The target is an ArnR1-like winged helix-turn-helix domain-containing protein from TACK group archaea: MVDAMERRTRYDIYSDILETILRKGVSGITRISYGANLPVDRAKRAVAFLAERCLVKEEEYGGTRGYRLTARGGEFLQALKTVKKYLDSGLEE

The starting binder is a nanobody, numbered sequentially rather than by an antibody scheme: DVQLQASGGGSVQAGGSLRLSCVASQNIRRFIFMGWYRQVPGSQRERVALIILDVGFYAGSVEGRFTISRDNAKNSIYLQMNNLKPEDSAVYYCRALSDRDYWGQGTQVTVSS

Predicted starting complex, target first:
């Protein structure tokens, strides 16, 4: 199977972060960095952006900080997938 | 049926700012996304910015200069345009997508040197 990968869009990056949290449950920055294939600094900034908008929520578990997906974050993830399909289909004028 | 009314266009010198507004006739929470597009005569409309649940996404040519936002209480989205350049001159159109695709009539932005 040939994987013809293009550079990731912001839609892809946010989707990968949120799907990592959804799949793994509460996740710290290191797990998010690995799961979304982002350097730690970029993962921190992206997660801070998402937390500021209540799409993820910081939670403490096991003495460490992590993030969980909020209900609003789940809606956002679904909307991202829908919009990405629309934009990729070329249906924009 | 949904109507979108765009306003806030005008003429400014390069480096100036404008704020576009788009008011929807229905609750904007029902849309999958809303956004701004622009068109110069003889060209296809191009996507400028989209907003999904208060998260903005931008064309590379405007990132860092333009900010899209929404106000659910006013059924409105906005486009704050800073550091305007002559190449930003176009008719700007508001768009909303749900089960149907809705377009506003557009507002002219003219940036002079």
């Amino acid at each position: 199977m040939v994987d013809a990968m293009e550079r990731r869009t912001r839609y892809d990056i946010y989707s990968d972060i949120l799907e990592t949290i959804l799949r793994k449950g509460v996740s710290g920055i290191t797990r998010i960095s690995y799961g979304a294939n982002l350097p730690v600094d970029r993962a921190k900034r992206a997660v801070a952006f998402l937390a500021e908008r209540c799409l993820v929520k910081e939670e403490e578990y096991g003495g460490t900080r992590g993030y969980r997906l909020t209900a609003r974050g789940g809606e956002f993830l679904q909307a991202l997938k829908t919009v990405k399909k629309y934009l990729d289909s070329g249906l924009e004028e | 049926d949904v109507q979108l009314q765009a306003s806030g266009g005008g003429s400014v010198q390069a480096g100036g700012s404008l704020r576009l507004s788009c008011v929807a006739s229905q609750n904007i929470r029902r849309f999958i996304f809303m956004g701004w597009y622009r068109q110069v005569p003889g060209s296809q409309r191009e996507r400028v910015a989209l907003i999904i649940l208060d998260v903005g996404f931008y064309a590379g040519s405007v990132e860092g200069r333009f900010t899209i936002s929404r106000d659910n209480a006013k059924n409105s989205i906005y486009l704050q345009m800073n550091n305007l350049k002559p190449e930003d001159s176009a008719v700007y159109y508001c768009r909303a997508l749900s089960d149907r695709d809705y377009w506003g009539q557009g507002t002219q932005v003219t940036v002079s040197s």

The site is largely helical. The binder's CDR2 lies against a hydrophobic patch around the target's Tyr11, Phe76 and Val83, while CDR1 and CDR3 reach target Tyr86. Binder Asp54, Glu63 and Arg47 form salt bridges with target Arg72, Arg10 and Glu92, respectively. All structures and binding outcomes here come from computation, not measurement.

Q: Binder Ile52 packs against target Phe76 and Val83. What does Ile52→Phe do?

A: Predicted binding is far weaker, and no reliable pose emerges. The rigid ring is probably too bulky for this space.

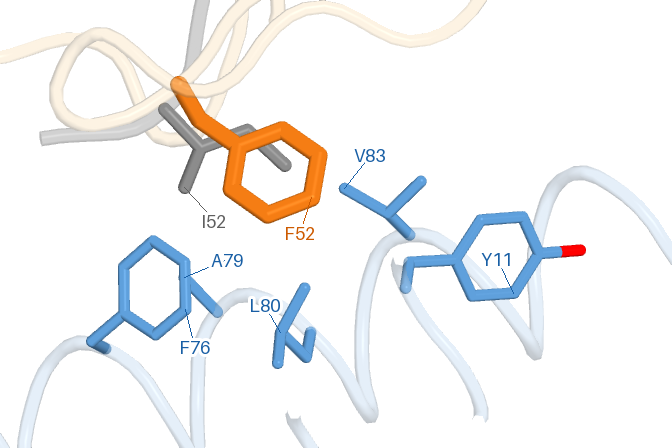
Ile52→Phe near target Tyr11, Phe76 and Val83, with the old side chain gray, the new one orange and target residues blue. Here and below, any dashes link polar atoms that lie close in one sampled model; the discussion ignores those that don't recur across predictions.

Q: Binder Leu53 touches target Glu75 and Phe76, while binder Phe57 lies against target Arg10, Tyr11, Tyr14, Phe76 and Leu80. How does Leu53→Tyr with Phe57→Tyr fare?

A: It badly underperforms in silico, with no convincing placement. Added bulk or a buried hydroxyl could be responsible, at either position.

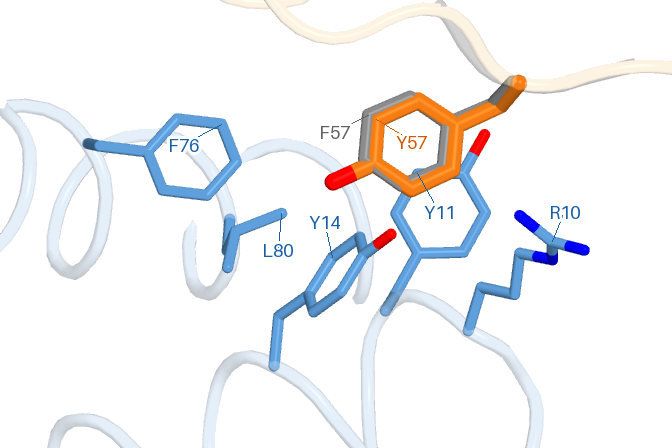
Phe57→Tyr, laid onto the earlier pose, near target Tyr11, Tyr14 and Phe76.

Q: Binder Asp101 only grazes target Tyr86. What follows from Asp101→Glu?

A: Predicted affinity falls. The longer side chain gains a hydrogen bond to target Tyr86, so the contacts do not explain the loss.

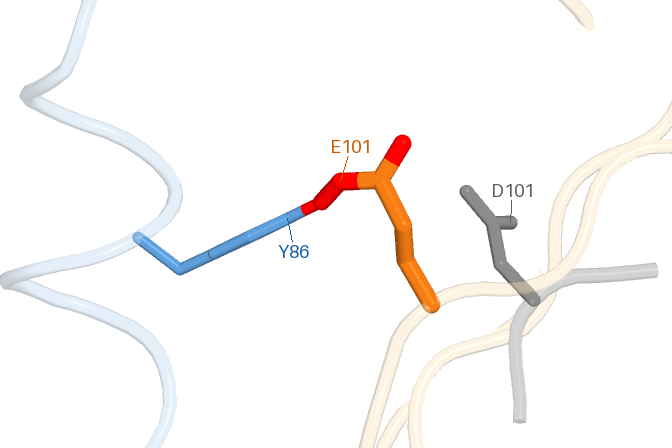
Asp101→Glu beside target Tyr86.

Q: Binder Val55 rests on target Phe49 and Phe76, and binder Arg95 packs against and hydrogen-bonds to target Tyr86. What about Val55→Ile with Arg95→Tyr?

A: The pair is predicted to impair binding. Ile55 additionally reaches target Arg53 and Leu55, but Tyr95 finds no stable contact. The pose shifts, separating binder Phe33 from target Tyr86 and binder Tyr37 and Arg47 from target Glu92. These losses may outweigh the new packing.

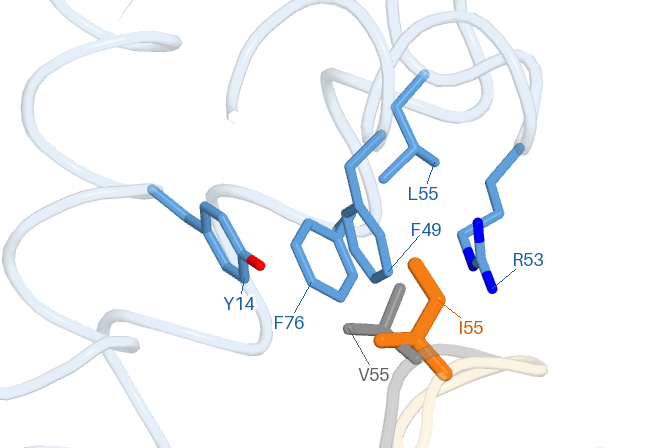
Val55→Ile near target Phe49, Arg53, Leu55 and Phe76.

Q: Binder Val55 meets target Phe49 and Phe76, and binder Leu97 meets target Tyr86. How does a candidate with Val55→Met and Leu97→Met compare?

A: Predicted affinity falls sharply, and the pose is uncertain. Flexible methionine may fit less snugly than a branched side chain, though neither change is isolated.

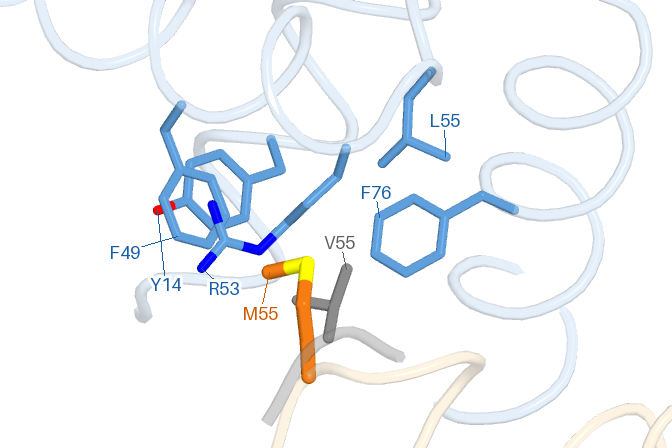
Val55→Met near target Phe49, Leu55 and Phe76.

Q: Binder Leu50 brushes target Tyr11, Val83 and Leu87, while binder Leu97 leans on target Tyr86. What comes of Leu50→Tyr with Leu97→Val?

A: The pair is predicted to be harmless but no real help, so the starting design remains the running best. Tyr50 packs against target Leu87, and Val97 still meets target Tyr86. These and other contacts may offset the loss of binder Arg47's salt bridge and binder Arg95's hydrogen bond.

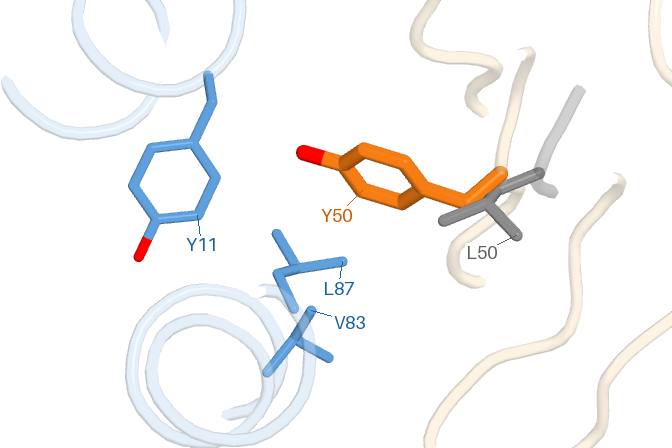
Leu50→Tyr near target Tyr11, Val83 and Leu87.

Q: Binder Leu53 sits against target Glu75 and Phe76. What is the effect of Leu53→Met?

A: Predicted binding is stronger, and this candidate becomes the running best. Met53 keeps both contacts and adds packing and a backbone hydrogen bond with target Arg72. Binder Leu50 also settles against target Tyr11. The unbranched chain plausibly lies along arginine's hydrocarbon stem, letting the loop sit closer.

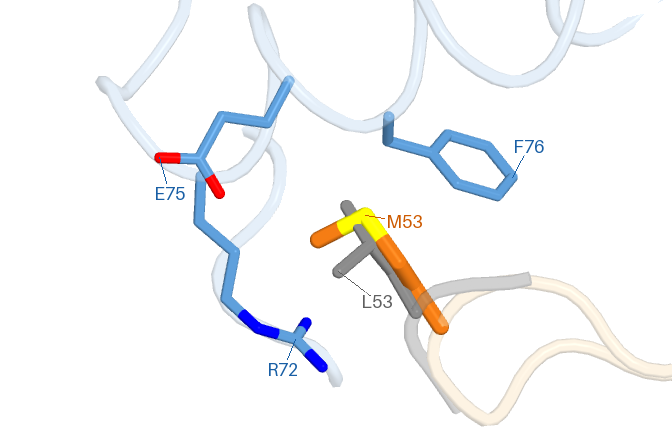
Leu53→Met beside target Arg72, Glu75 and Phe76.

Q: Binder Phe57 covers target Arg10, Tyr11, Tyr14, Phe76 and Leu80, and binder Asp101 now hydrogen-bonds to target Tyr86. What happens with Phe57→Ser and Asp101→Glu?

A: The combination is predicted to be very harmful and yields no dependable pose. Serine may leave too much of the patch uncovered, but Glu101 was already unfavorable alone.

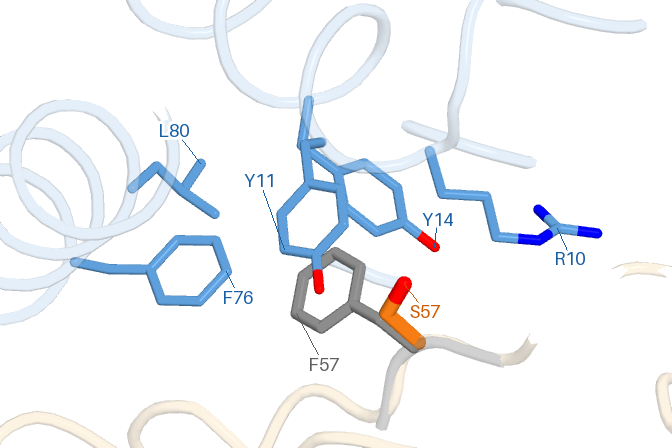
Phe57→Ser, laid onto the earlier pose, near target Tyr11, Tyr14 and Phe76.

Q: Binder Ile52 now touches target Tyr11, Phe76 and Val83. How does Ile52→Leu compare?

A: It underperforms the running best in silico. Leu52 keeps target Phe76 and Val83 and reaches Ala79 and Leu80, but loses Tyr11. Since the two residues are isomers, the position of the branch likely matters.

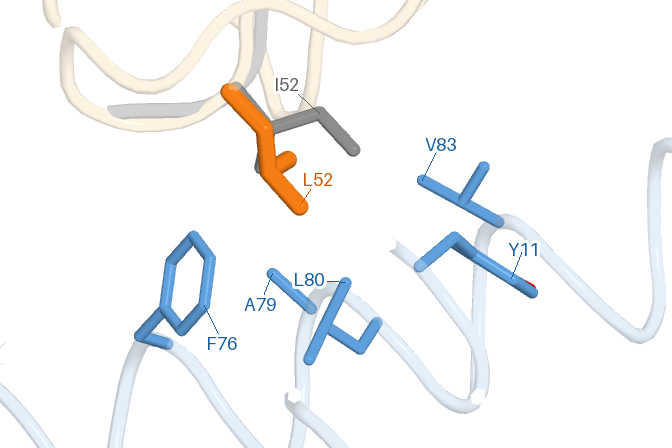
Ile52→Leu among target Tyr11, Phe76, Ala79, Leu80 and Val83.

Q: Binder Val55 contacts target Phe49 and Phe76, and binder Phe57 spans target Arg10, Tyr11, Tyr14, Phe76 and Leu80. What do Val55→Ile and Phe57→Asn do together?

A: Predicted affinity rises, and both changes join Met53 in the running best. Ile55 adds packing against target Arg53, while Asn57 retains only target Tyr11. The backbones of binder Ile52 and Ile55 now hydrogen-bond to that tyrosine, and Ile52 also reaches target Ala79 and Leu80.

Removing the ring may let CDR2 close around target Tyr11, though the credit cannot be divided between the changes. The gain comes despite binder Asp54 losing its salt bridge, binder Arg95 its hydrogen bond and binder Phe33 its contact with target Tyr86.

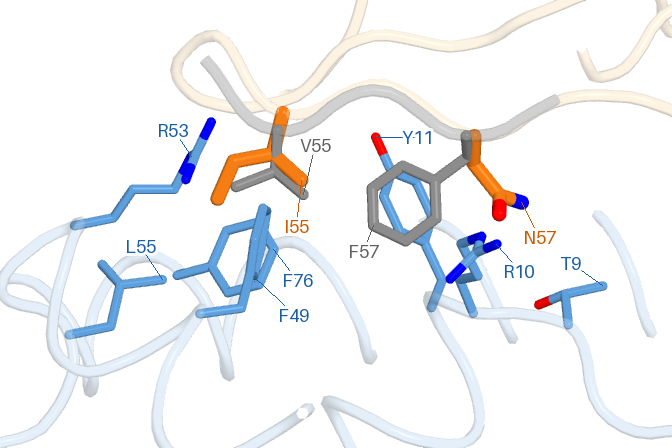
Val55→Ile and Phe57→Asn near target Tyr11, Phe49, Arg53 and Phe76.

Q: Binder Leu50 touches target Tyr11. Binder Ile55 hydrogen-bonds to it through the backbone and packs against target Phe49, Arg53 and Phe76. What about Leu50→Arg with Ile55→Met?

A: Predicted binding is much weaker, with no trustworthy pose. A charge beside the hydrophobic patch could be costly, as could losing the branch at binder position 55.

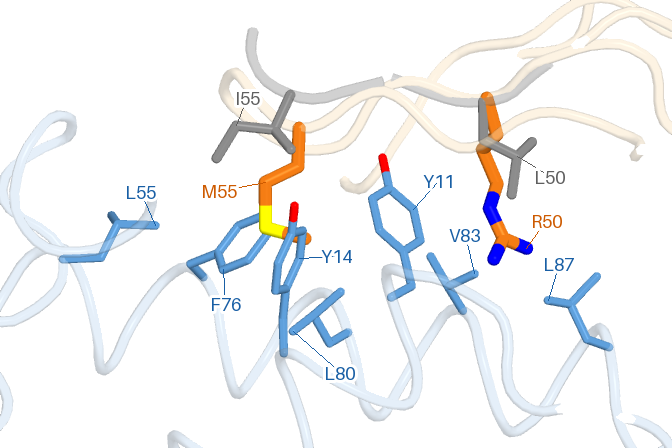
Leu50→Arg and Ile55→Met, laid onto the earlier pose, near target Tyr11, Phe76 and Val83.

Q: Binder Ile52 nestles among target Tyr11, Phe76, Ala79, Leu80 and Val83, and binder Leu97 touches target Tyr86. How do Ile52→Phe and Leu97→Tyr fare?

A: They are predicted to impair binding severely, and the binder cannot be placed with confidence. Phe52 alone had a similar effect earlier, so this says little about Tyr97.

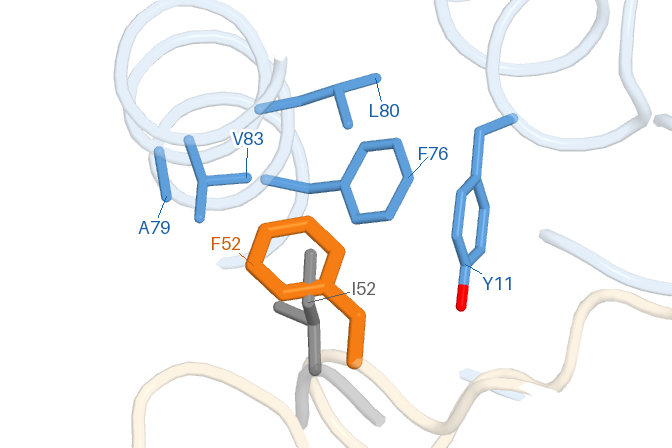
Ile52→Phe among target Tyr11, Phe76, Leu80 and Val83.

Q: Besides filling that pocket, binder Ile52 hydrogen-bonds to target Tyr11 through its backbone. What does Ile52→Pro do?

A: Predicted affinity drops steeply, leaving no credible pose. Proline lacks a backbone NH and restricts the loop's shape, so it may disturb both hydrogen bonding and packing.

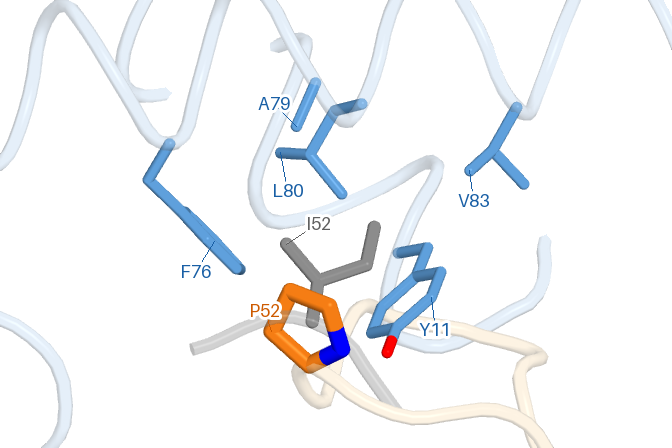
Ile52→Pro, laid onto the earlier pose, near target Tyr11, Phe76 and Val83.

Q: Binder Ile52 occupies the pocket between target Tyr11, Phe76 and Val83, and binder Asn57 touches target Tyr11. What results from Ile52→Val with Asn57→Leu?

A: This candidate underperforms by a wide margin in silico. Val52 keeps only target Phe76, while Leu57 spreads over target Tyr11, Tyr14 and Phe76. The pose shifts, and the backbone hydrogen bonds from binder positions 52 and 55 to target Tyr11 disappear. An underfilled pocket, a displaced loop or both could be the cause.

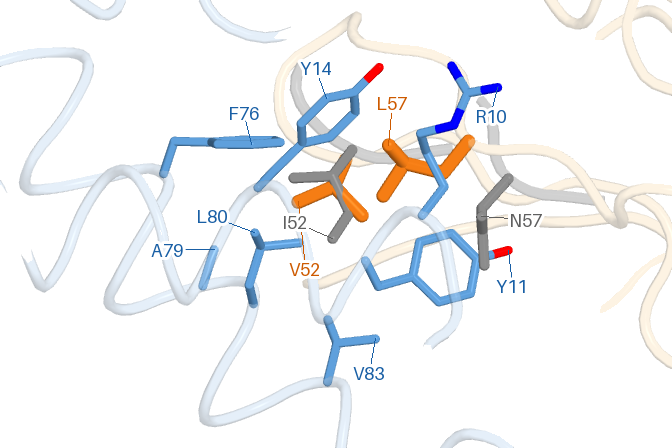
Ile52→Val and Asn57→Leu near target Tyr11, Tyr14, Phe76 and Val83.

Q: Binder Phe33 rests on target Val83, which binder Ile52 also touches from its pocket. What about Phe33→Asn with Ile52→Met?

A: The pair is predicted to be highly harmful, and no clear pose is found. Both changes may loosen the hydrophobic packing around target Val83, but their shares are unknown.

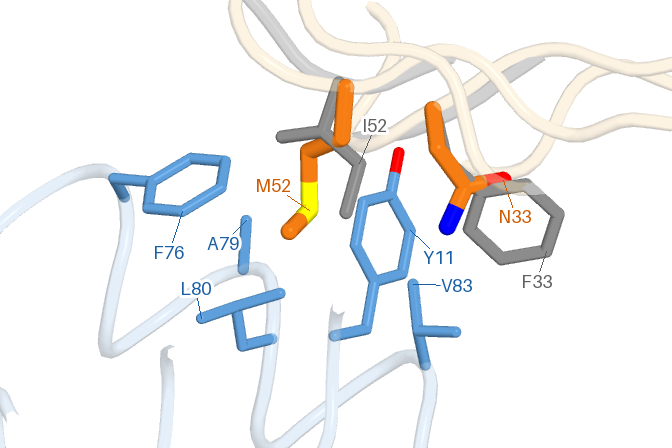
Ile52→Met and Phe33→Asn, laid onto the earlier pose, near target Tyr11, Phe76 and Val83.

Q: Binder Leu50 lies against target Tyr11, while binder Asp101 no longer has a consistent target contact. What do Leu50→Gly and Asp101→Ser do?

A: Together they are predicted to improve binding, and both enter the running best. Gly50 hardly touches target Tyr11, and Ser101 makes no lasting contact. Elsewhere, binder Ile32 gains target Val83, binder Ile55 gains target Leu55, and binder Met53 recovers its backbone hydrogen bond to target Arg72, although binder Ile52 loses target Ala79. The benefit seems indirect, perhaps a slight reseating of the loops, and cannot be assigned to either change.

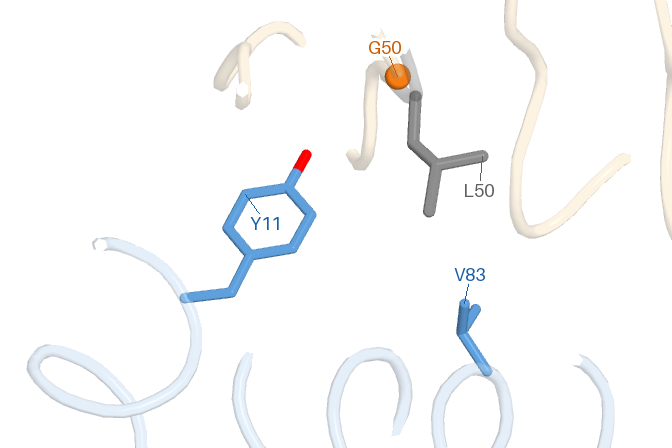
Leu50→Gly near target Tyr11 and Val83.

The best design overall carries Leu50→Gly, Leu53→Met, Val55→Ile, Phe57→Asn and Asp101→Ser. Its interface is modelled with confidence, and its predicted binding is far stronger than at the start: DVQLQASGGGSVQAGGSLRLSCVASQNIRRFIFMGWYRQVPGSQRERVAGIIMDIGNYAGSVEGRFTISRDNAKNSIYLQMNNLKPEDSAVYYCRALSDRSYWGQGTQVTVSS

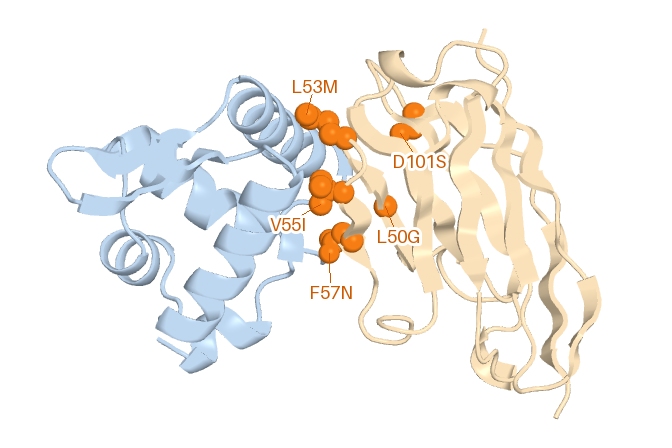
The final complex, with the target pale blue, the binder pale orange and the side chains that differ from the start as orange spheres.

The predictions favor a binder whose CDR2 fits closely around target Tyr11 and Phe76. At binder position 52 they favor isoleucine, since every replacement, alone or paired, lowers predicted affinity. At position 53 they favor methionine, flexible enough to lie along target Arg72. Branched, hydrophobic Ile55 is favored together with small, polar Asn57, an arrangement in which the backbones of binder Ile52 and Ile55 hydrogen-bond to target Tyr11. Small residues at binder positions 50 and 101 are likewise favored as a pair.

Around this core, hydrophobic binder residues Ile32, Phe33 and Leu97 cover target Thr82, Val83, Tyr86 and Leu87 between them. Binder Glu63 and Arg47 form salt bridges with target Arg10 and Glu93, though their value is untested.

The predictions argue against phenylalanine, proline or leucine at binder position 52 and glutamate at 101. Methionine at 55, arginine at 50 and tyrosine at 53, 57 or 95 are also suspect, but appear only in paired changes. Overall, predicted binding seems to depend more on how CDR2 is seated than on how much any one side chain touches.